Engineer: The target is a VapC toxin family PIN domain ribonuclease from Cytophagales.

Target sequence: MLVDTNVIIYVLNGNRELASLIHSKYAYLSVISELELLSFPKIDKKEEFVIHSFIRDMNLIELNDIIKRETIRLRRAYSLKLPDSIVAATALYLNCPLVTADSGFSRVTELDLRLVNPV

Starting binder: PIKELIKKFLKVDLSNKKEALKILKEVLIAIKENSDDDEEDKKMIKYLEDVIEEVEEKLKKGDEEDLEEAENLLFLSKYVLDRWNIRKYNN

Here is the predicted structure of the unmutated complex.
Amino acid sequence: MLVDTNVIIYVLNGNRELASLIHSKYAYLSVISELELLSFPKIDKKEEFVIHSFIRDMNLIELNDIIKRETIRLRRAYSLKLPDSIVAATALYLNCPLVTADSGFSRVTELDLRLVNPV
Amino acid sequence: PIKELIKKFLKVDLSNKKEALKILKEVLIAIKENSDDDEEDKKMIKYLEDVIEEVEEKLKKGDEEDLEEAENLLFLSKYVLDRWNIRKYNN
């Protein structure tokens, strides 16, 4: 499964069900999520260490030519913002579910979308 | 014995924060005694020291928000130690 940034943030803030989900399954992470997690202003050293631990344990997926072409297609077809288009394209490239709290991905009918509701 | 201490920490109920902290201190001591001066081990030791210090401070303050934050710190350290243990010992 490909795990979106917001799911990792909920885990960092104490969501035990989402932490268990990630721990029990083989997880991928988009390069977009790496950048978003590590670029938070005022991140402390303990948080940064935990984030690096998540990234290290997950399979980080970089951009490649296939993901770029899918990003362009999805952005045009569904009017997605660029970061969301990259995340969706990465999930399609991997042919795996996208796990996210963002219901905006529902309009990408090609996705195997797994919406989570942390609160 | 370090594996067993880590397993004990992973199983502890975080509603008992004092017991969780006690076991985590034992884990830290065991890691320090078995460290081979590896940079990853040094970073883990520093991380655990920072977690223990902050949990102790929050338990002394004792208000509801501090206790929740202490529990979250202990929860995240379980995740980190579980993964470190797997990498170190191929579990």
């Amino acid at each position: 499964m490909l795990v979106d940034t917001n799911v990792i943030i909920y885990v960092l803030n104490g969501n035990r069900e989402l932490a268990s989900l990630i721990h029990s399954k083989y997880a991928y992470l988009s390069v977009i999520s790496e950048l978003e997690l590590l670029s938070f202003p005022k991140i402390d050293k303990k948080e940064e260490f935990v984030i690096h631990s998540f990234i290290r344990d997950m399979n980080l997926i970089e951009l490649n030519d296939i993901i770029k072409r899918e990003t362009i297609r999805l952005r045009r077809a569904y009017s997605l913002k660029l970061p969301d288009s990259i995340v969706a394209a990465t999930a399609l490239y991997l042919n795996c579910p996208l796990v996210t709290a963002d219901s905006g991905f529902s309009r990408v009918t090609e996705l195997d979308l797994r919406l989570v509701n942390p609160v | 014995p370090i594996k067993e201490l880590i397993k004990k920490f992973l199983k502890v109920d975080l509603s008992n924060k004092k017991e969780a902290l006690k076991i985590l201190k034992e884990v830290l001591i065991a890691i320090k005694e078995n460290s081979d001066d590896d940079e990853e081990d040094k970073k883990m030791i520093k991380y655990l020291e920072d977690v223990i210090e902050e949990v102790e401070e929050k338990l002394k303050k004792g208000d509801e928000e501090d206790l929740e934050e202490a529990e979250n710190l202990l929860f995240l350290s379980k995740y980190v130690l579980d993964r470190w243990n797997i990498r170190k010992y191929n579990n």

Analyst: Every structure and binding change here is computed, not measured in the lab.

Engineer: Should I prioritize a candidate with M44F, Y47E, E71Q and R83N?

Analyst: No, predicted binding falls sharply. In the starting binder's helix 3, Met44 rests on target Phe49, and Tyr47 covers target Lys46, Phe49 and Val50. In helix 4, Glu71 and Arg83 form salt bridges to target Arg16 and Asp57, which neutral amides cannot do. No reliable pose emerges, so the cause is uncertain.

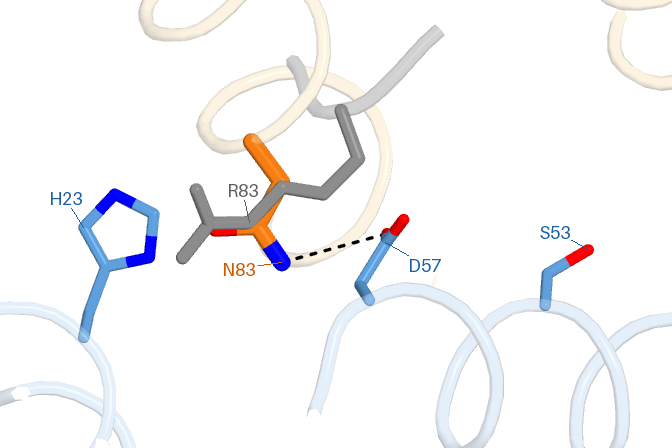
R83N near target His23, Ser53 and Asp57, with the old side chain gray, the new orange and target residues blue. Throughout, dashed lines are the polar contacts of just the one model drawn; the text goes by what most predictions agree on, which may be fewer bonds.

Engineer: Does the D50Y, V51I, E54Q variant bind less well than the running best?

Analyst: Yes, far less well in the prediction, with no dependable pose. All three original helix 3 residues meet target Lys46, Glu54 through a salt bridge. Removing both acids may leave that lysine poorly matched.

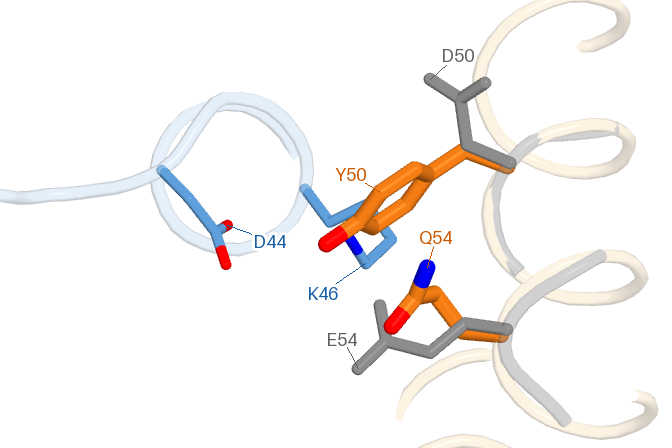
D50Y and E54Q, overlaid on the earlier pose, near target Asp44 and Lys46.

Engineer: Assess whether E40P, E54D and L73A damage binding.

Analyst: They don't; predicted binding is stable, and the starting design stays. The binder's Asp54 keeps the salt bridge to target Lys46. Pro40 gives up the bridge to target Arg56, and Ala73 no longer reaches Lys46, so those contacts look dispensable here.

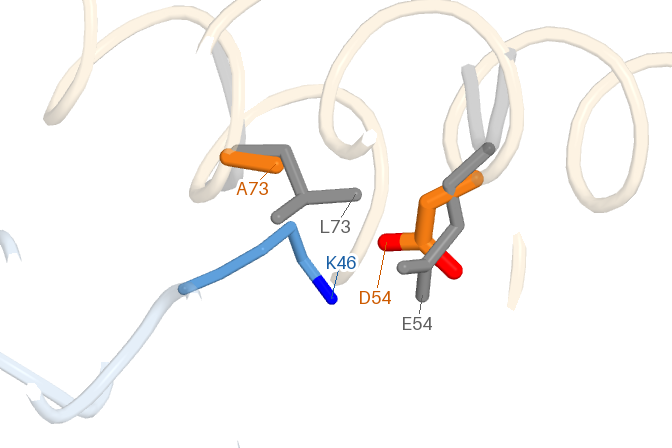
E54D and L73A beside target Lys46.

Engineer: Is K43W, Y47V, R87D worth making?

Analyst: No, modelled binding drops steeply, leaving no trustworthy pose. The binder's Lys43 and Tyr47 lie against target Phe49, and valine offers less surface than tyrosine. Arg87, on helix 4, pairs with target Asp57, which an aspartate could repel.

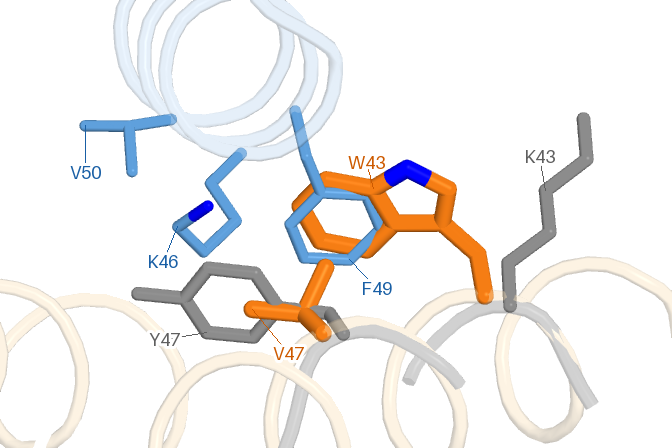
Y47V and K43W, overlaid on the earlier pose, near target Lys46, Phe49 and Val50.

Engineer: Do P1S, K42E and V80S weaken binding?

Analyst: Yes, it is predicted to be weaker. Binder positions 1 and 42 make no lasting target contact before or after. Val80, on helix 4, sits against target Phe49 and Val50, whereas serine only grazes them and Ser53. Lost hydrophobic packing is the likeliest explanation.

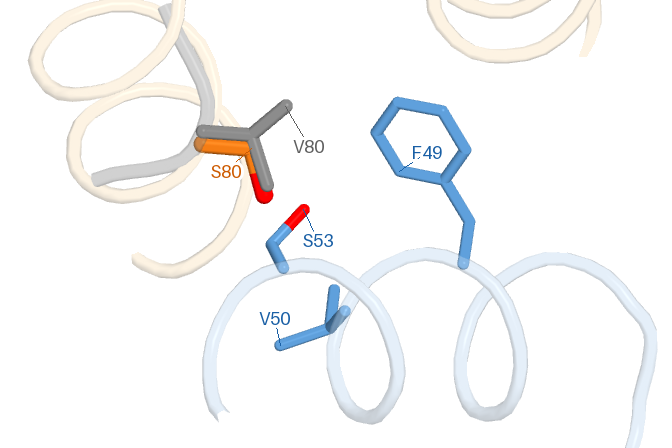
V80S beside target Phe49, Val50 and Ser53.

Engineer: Assess whether Y47F, Y79L and R83L harm binding.

Analyst: They do; predicted binding suffers badly, and no pose is convincing. The binder's Tyr79, on helix 4, touches target Phe54 and hydrogen-bonds to Asp57, Arg83's partner too. Leucines can supply neither polar interaction, and Phe47 also lacks tyrosine's hydroxyl.

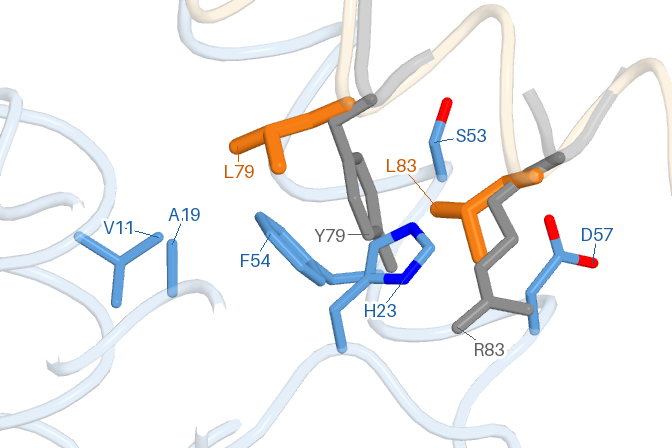
R83L and Y79L near target His23, Phe54 and Asp57.

Engineer: Should I prioritize Y47D, E54S, L73I and R87K?

Analyst: No, expect much weaker binding; the pose is unresolved. Ile73 and Lys87 roughly preserve the binder's chemistry, but Ser54 cannot form a salt bridge to target Lys46, and Asp47 replaces a ring with a charge beside hydrophobic target Phe49 and Val50.

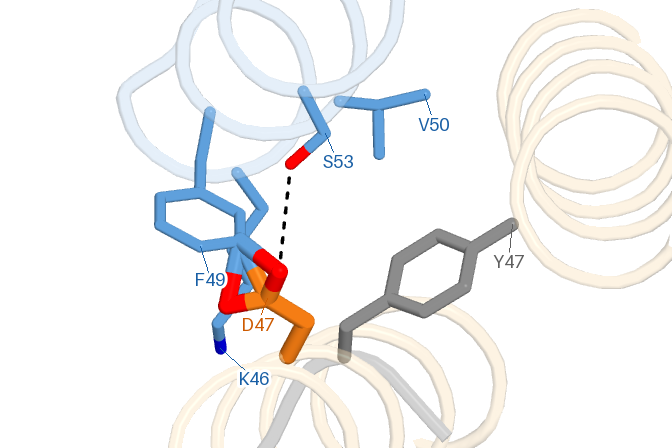
Y47D near target Lys46, Phe49, Val50 and Ser53.

Engineer: Does E40Q, Y47F, D50E, E54L bind less well?

Analyst: Yes, by a wide predicted margin, without a credible pose. The binder loses the acids that pair with target Arg56 and Lys46, and Glu50 evidently cannot rescue it. The missing hydroxyl at binder position 47 may also matter.

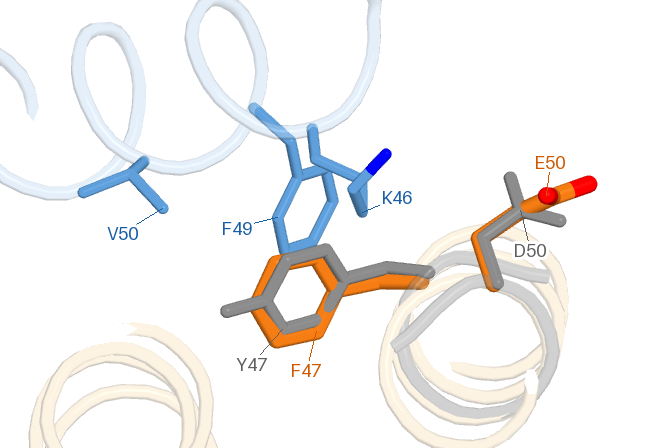
Y47F and D50E, overlaid on the earlier pose, near target Lys46, Phe49 and Val50.

Engineer: Assess whether K43R, F75W and N90G damage binding.

Analyst: They don't; predicted binding improves, making this the running best. On helix 4, Phe75 touches target Arg16 and Ala19, while the larger Trp75 also reaches Val11 and Gly14. Binder Arg43 stays on target Phe49, and loop position 90 remains out of contact. Tryptophan's broader coverage plausibly helps, though it isn't tested alone.

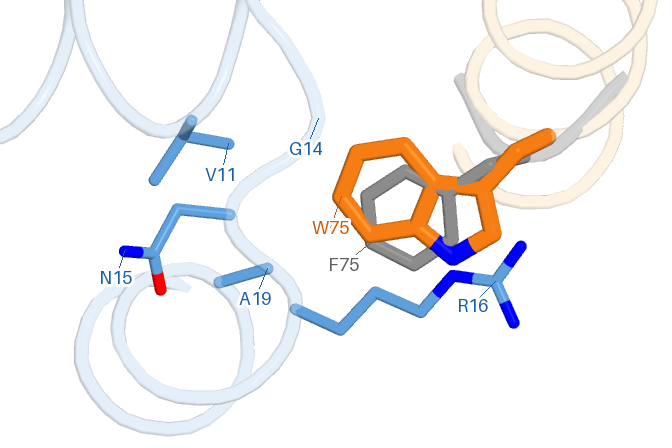
F75W among target Val11, Gly14, Arg16 and Ala19.

Engineer: Is adding L14Y, Y47L and Y79W worthwhile?

Analyst: No, computed binding falls a long way, and no pose is reliable. The binder's loop residue Leu14 only brushes target Arg16. Leu47 removes the ring against target Phe49, and Trp79 may fit poorly where tyrosine meets target His23, Ser53, Phe54 and Asp57.

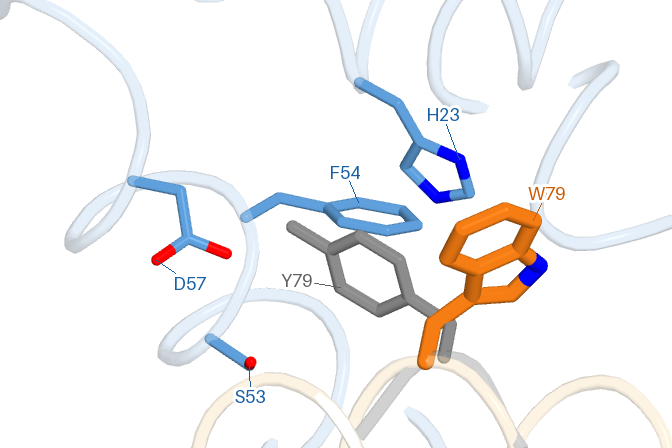
Y79W, overlaid on the earlier pose, near target His23, Ser53, Phe54 and Asp57.

Engineer: Does E54D, E69K, K78Q bind less well than the running best?

Analyst: No, it is predicted to bind better, and all three changes carry forward. The binder's shorter Asp54 keeps its bridge to target Lys46 without sitting close to target Asp44, as Glu54 does. That may ease repulsion, but E54D brings no net gain in the earlier combination, and binder positions 69 and 78 could contribute despite lacking steady contacts.

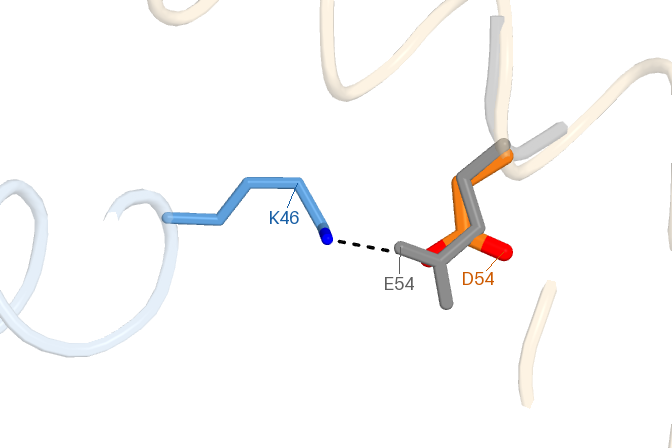
E54D beside target Lys46.

Engineer: Assess whether K18E, I29K, E68K and N85K hurt binding.

Analyst: They don't; modelled binding improves, and this becomes the running best. These binder positions, on helices 2 and 4, have no stable target contact before or after, so contacts don't explain the gain.

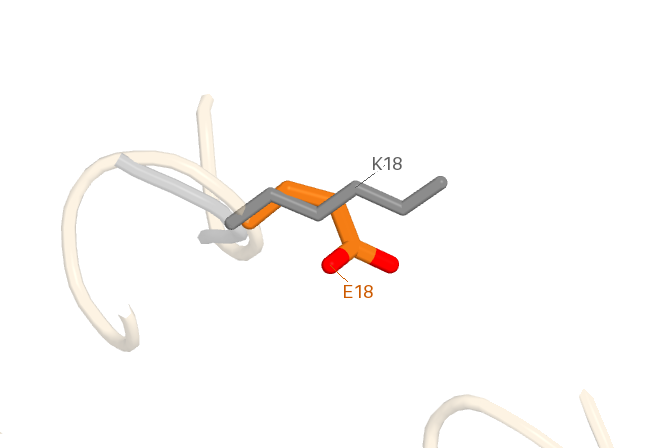
K18E, with no target residue close enough to draw.

Engineer: Should I prioritize L76G, R83Y and R87Q?

Analyst: No, predicted binding falls heavily. On helix 4, Leu76 nestles against target Leu12 and Val50, whereas glycine scarcely reaches Val50 and may loosen the helix. Binder Tyr83 touches target Arg56 and Asp57 but forfeits the salt bridge, and Gln87 loses contact with Arg56.

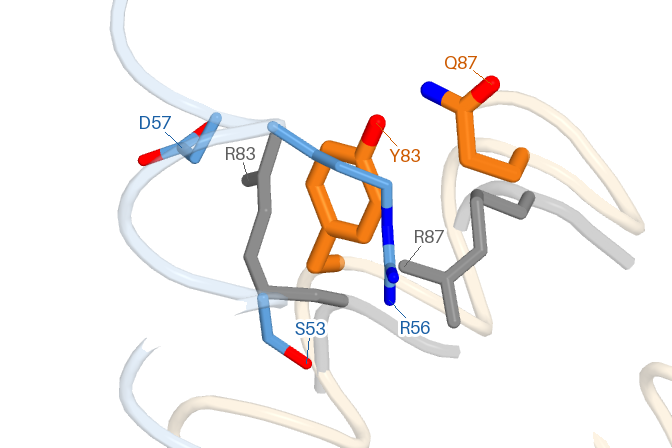
R83Y and R87Q near target Ser53, Arg56 and Asp57.

Engineer: Does Y47V, D54A, V80I, R87I bind less well?

Analyst: Yes, far less well in the model, and the pose shifts. Binder Val47 retains only target Phe49, while Ala54 and Ile87 lose contact. Ile80 moves from target Phe49 and Val50 to Ser53 and Phe54, and binder Glu71 loses target Arg16. The smaller helix 3 side chains may let the binder slide.

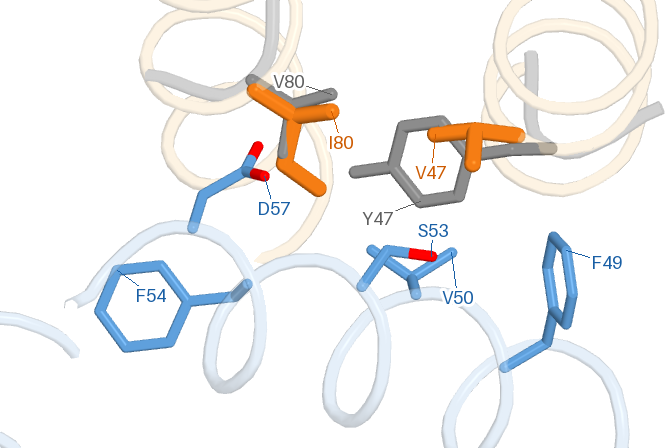
V80I and Y47V near target Phe49, Val50, Ser53 and Phe54, with the old binder overlaid on the new pose.

Engineer: Assess whether Y47W, W75S and R87W damage binding.

Analyst: They do, severely in the prediction, with no dependable pose. Binder Ser75 is too small to replace tryptophan's coverage from target Val11 to Ala19, and tryptophans at binder positions 47 and 87 may crowd the interface.

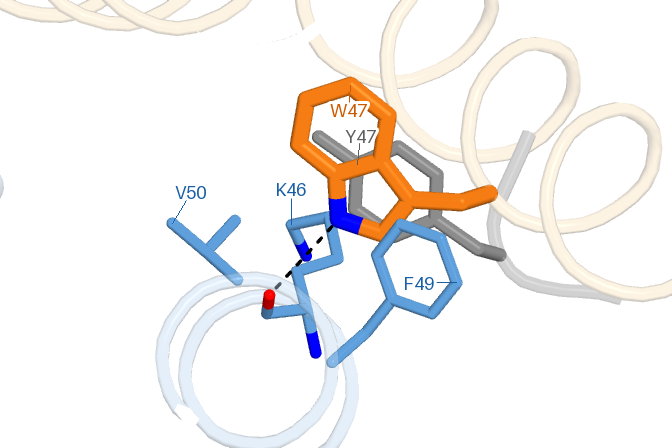
Y47W near target Lys46, Phe49 and Val50.

Engineer: Is Y47D, E71R, Y79L one to make?

Analyst: No, predicted binding drops sharply and the binder shifts. Its Asp47 keeps target Phe49 and hydrogen-bonds to Ser53, but leaves Lys46 and Val50. Binder Arg71 cannot pair with target Arg16. Leu79 keeps target Phe54 and gains Val11 and Leu12, but loses His23 and the Asp57 hydrogen bond. The new contacts apparently don't compensate.

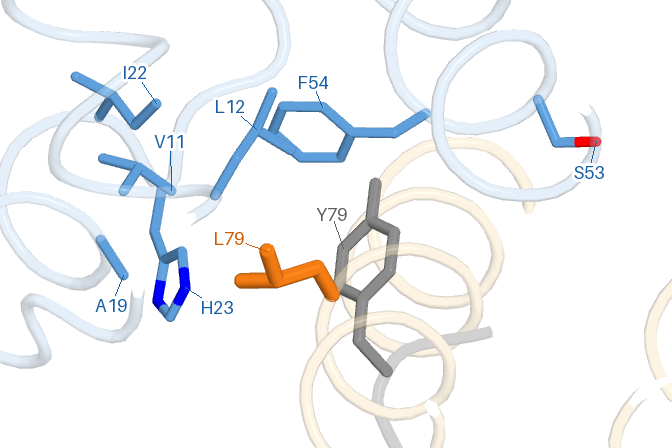
Y79L near target Val11, Leu12, His23 and Phe54.

Engineer: Do R43H, Y47A and R87S weaken binding?

Analyst: Yes, greatly, as modelled. Binder His43 still meets target Phe49, but Ser87 loses target Arg56. Binder Ala47 and Val80 both lose target Val50, suggesting that tyrosine helps seat both helices on this patch.

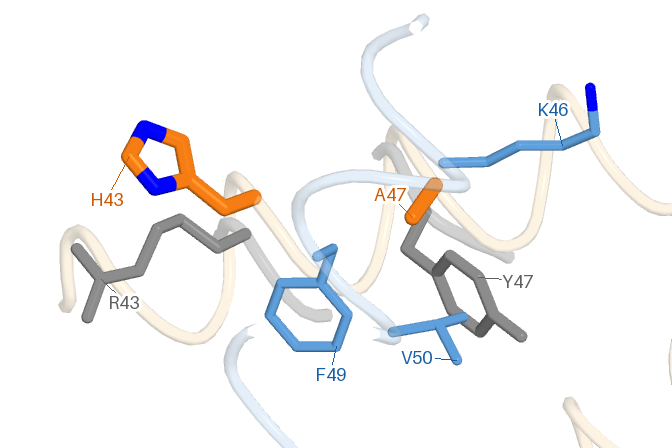
Y47A and R43H near target Lys46, Phe49 and Val50.

Engineer: Which design is best overall?

Analyst: The one combining K18E, I29K, K43R, E54D, E68K, E69K, F75W, K78Q, N85K and N90G. It is predicted to bind far better than the start, with a confidently modelled interface.

Its sequence: PIKELIKKFLKVDLSNKEEALKILKEVLKAIKENSDDDEEDKRMIKYLEDVIEDVEEKLKKGDEEDLKKAENLLWLSQYVLDRWKIRKYGN

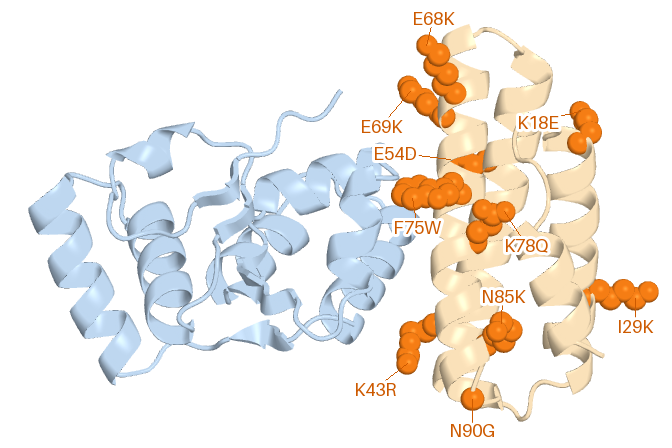
The final complex, with the target pale blue, the binder pale orange and changed side chains as orange spheres.

Engineer: What does this target want from a binder?

Analyst: The predictions favor hydrophobic packing bordered by matched charges, on binder helices 3 and 4. Tyr47, Leu76 and Val80 cover the target patch around Phe49 and Val50, supported by Arg43 and Met44. A large aromatic at binder position 75 suits the surface around target Val11 and Ala19, and Asn72 hydrogen-bonds to the nearby target backbone.

At the edges, they favor acids at binder positions 54 and 71, facing target Lys46 and Arg16, with Tyr79 and Arg83 engaging target Asp57. They disfavor shrinking the hydrophobic core or removing those polar partners. Every candidate replacing Tyr47 or Arg87 fares far worse, even though Arg87 sits near the like-charged target Arg56. Those changes always come with others, so keeping both residues is prudent rather than proven.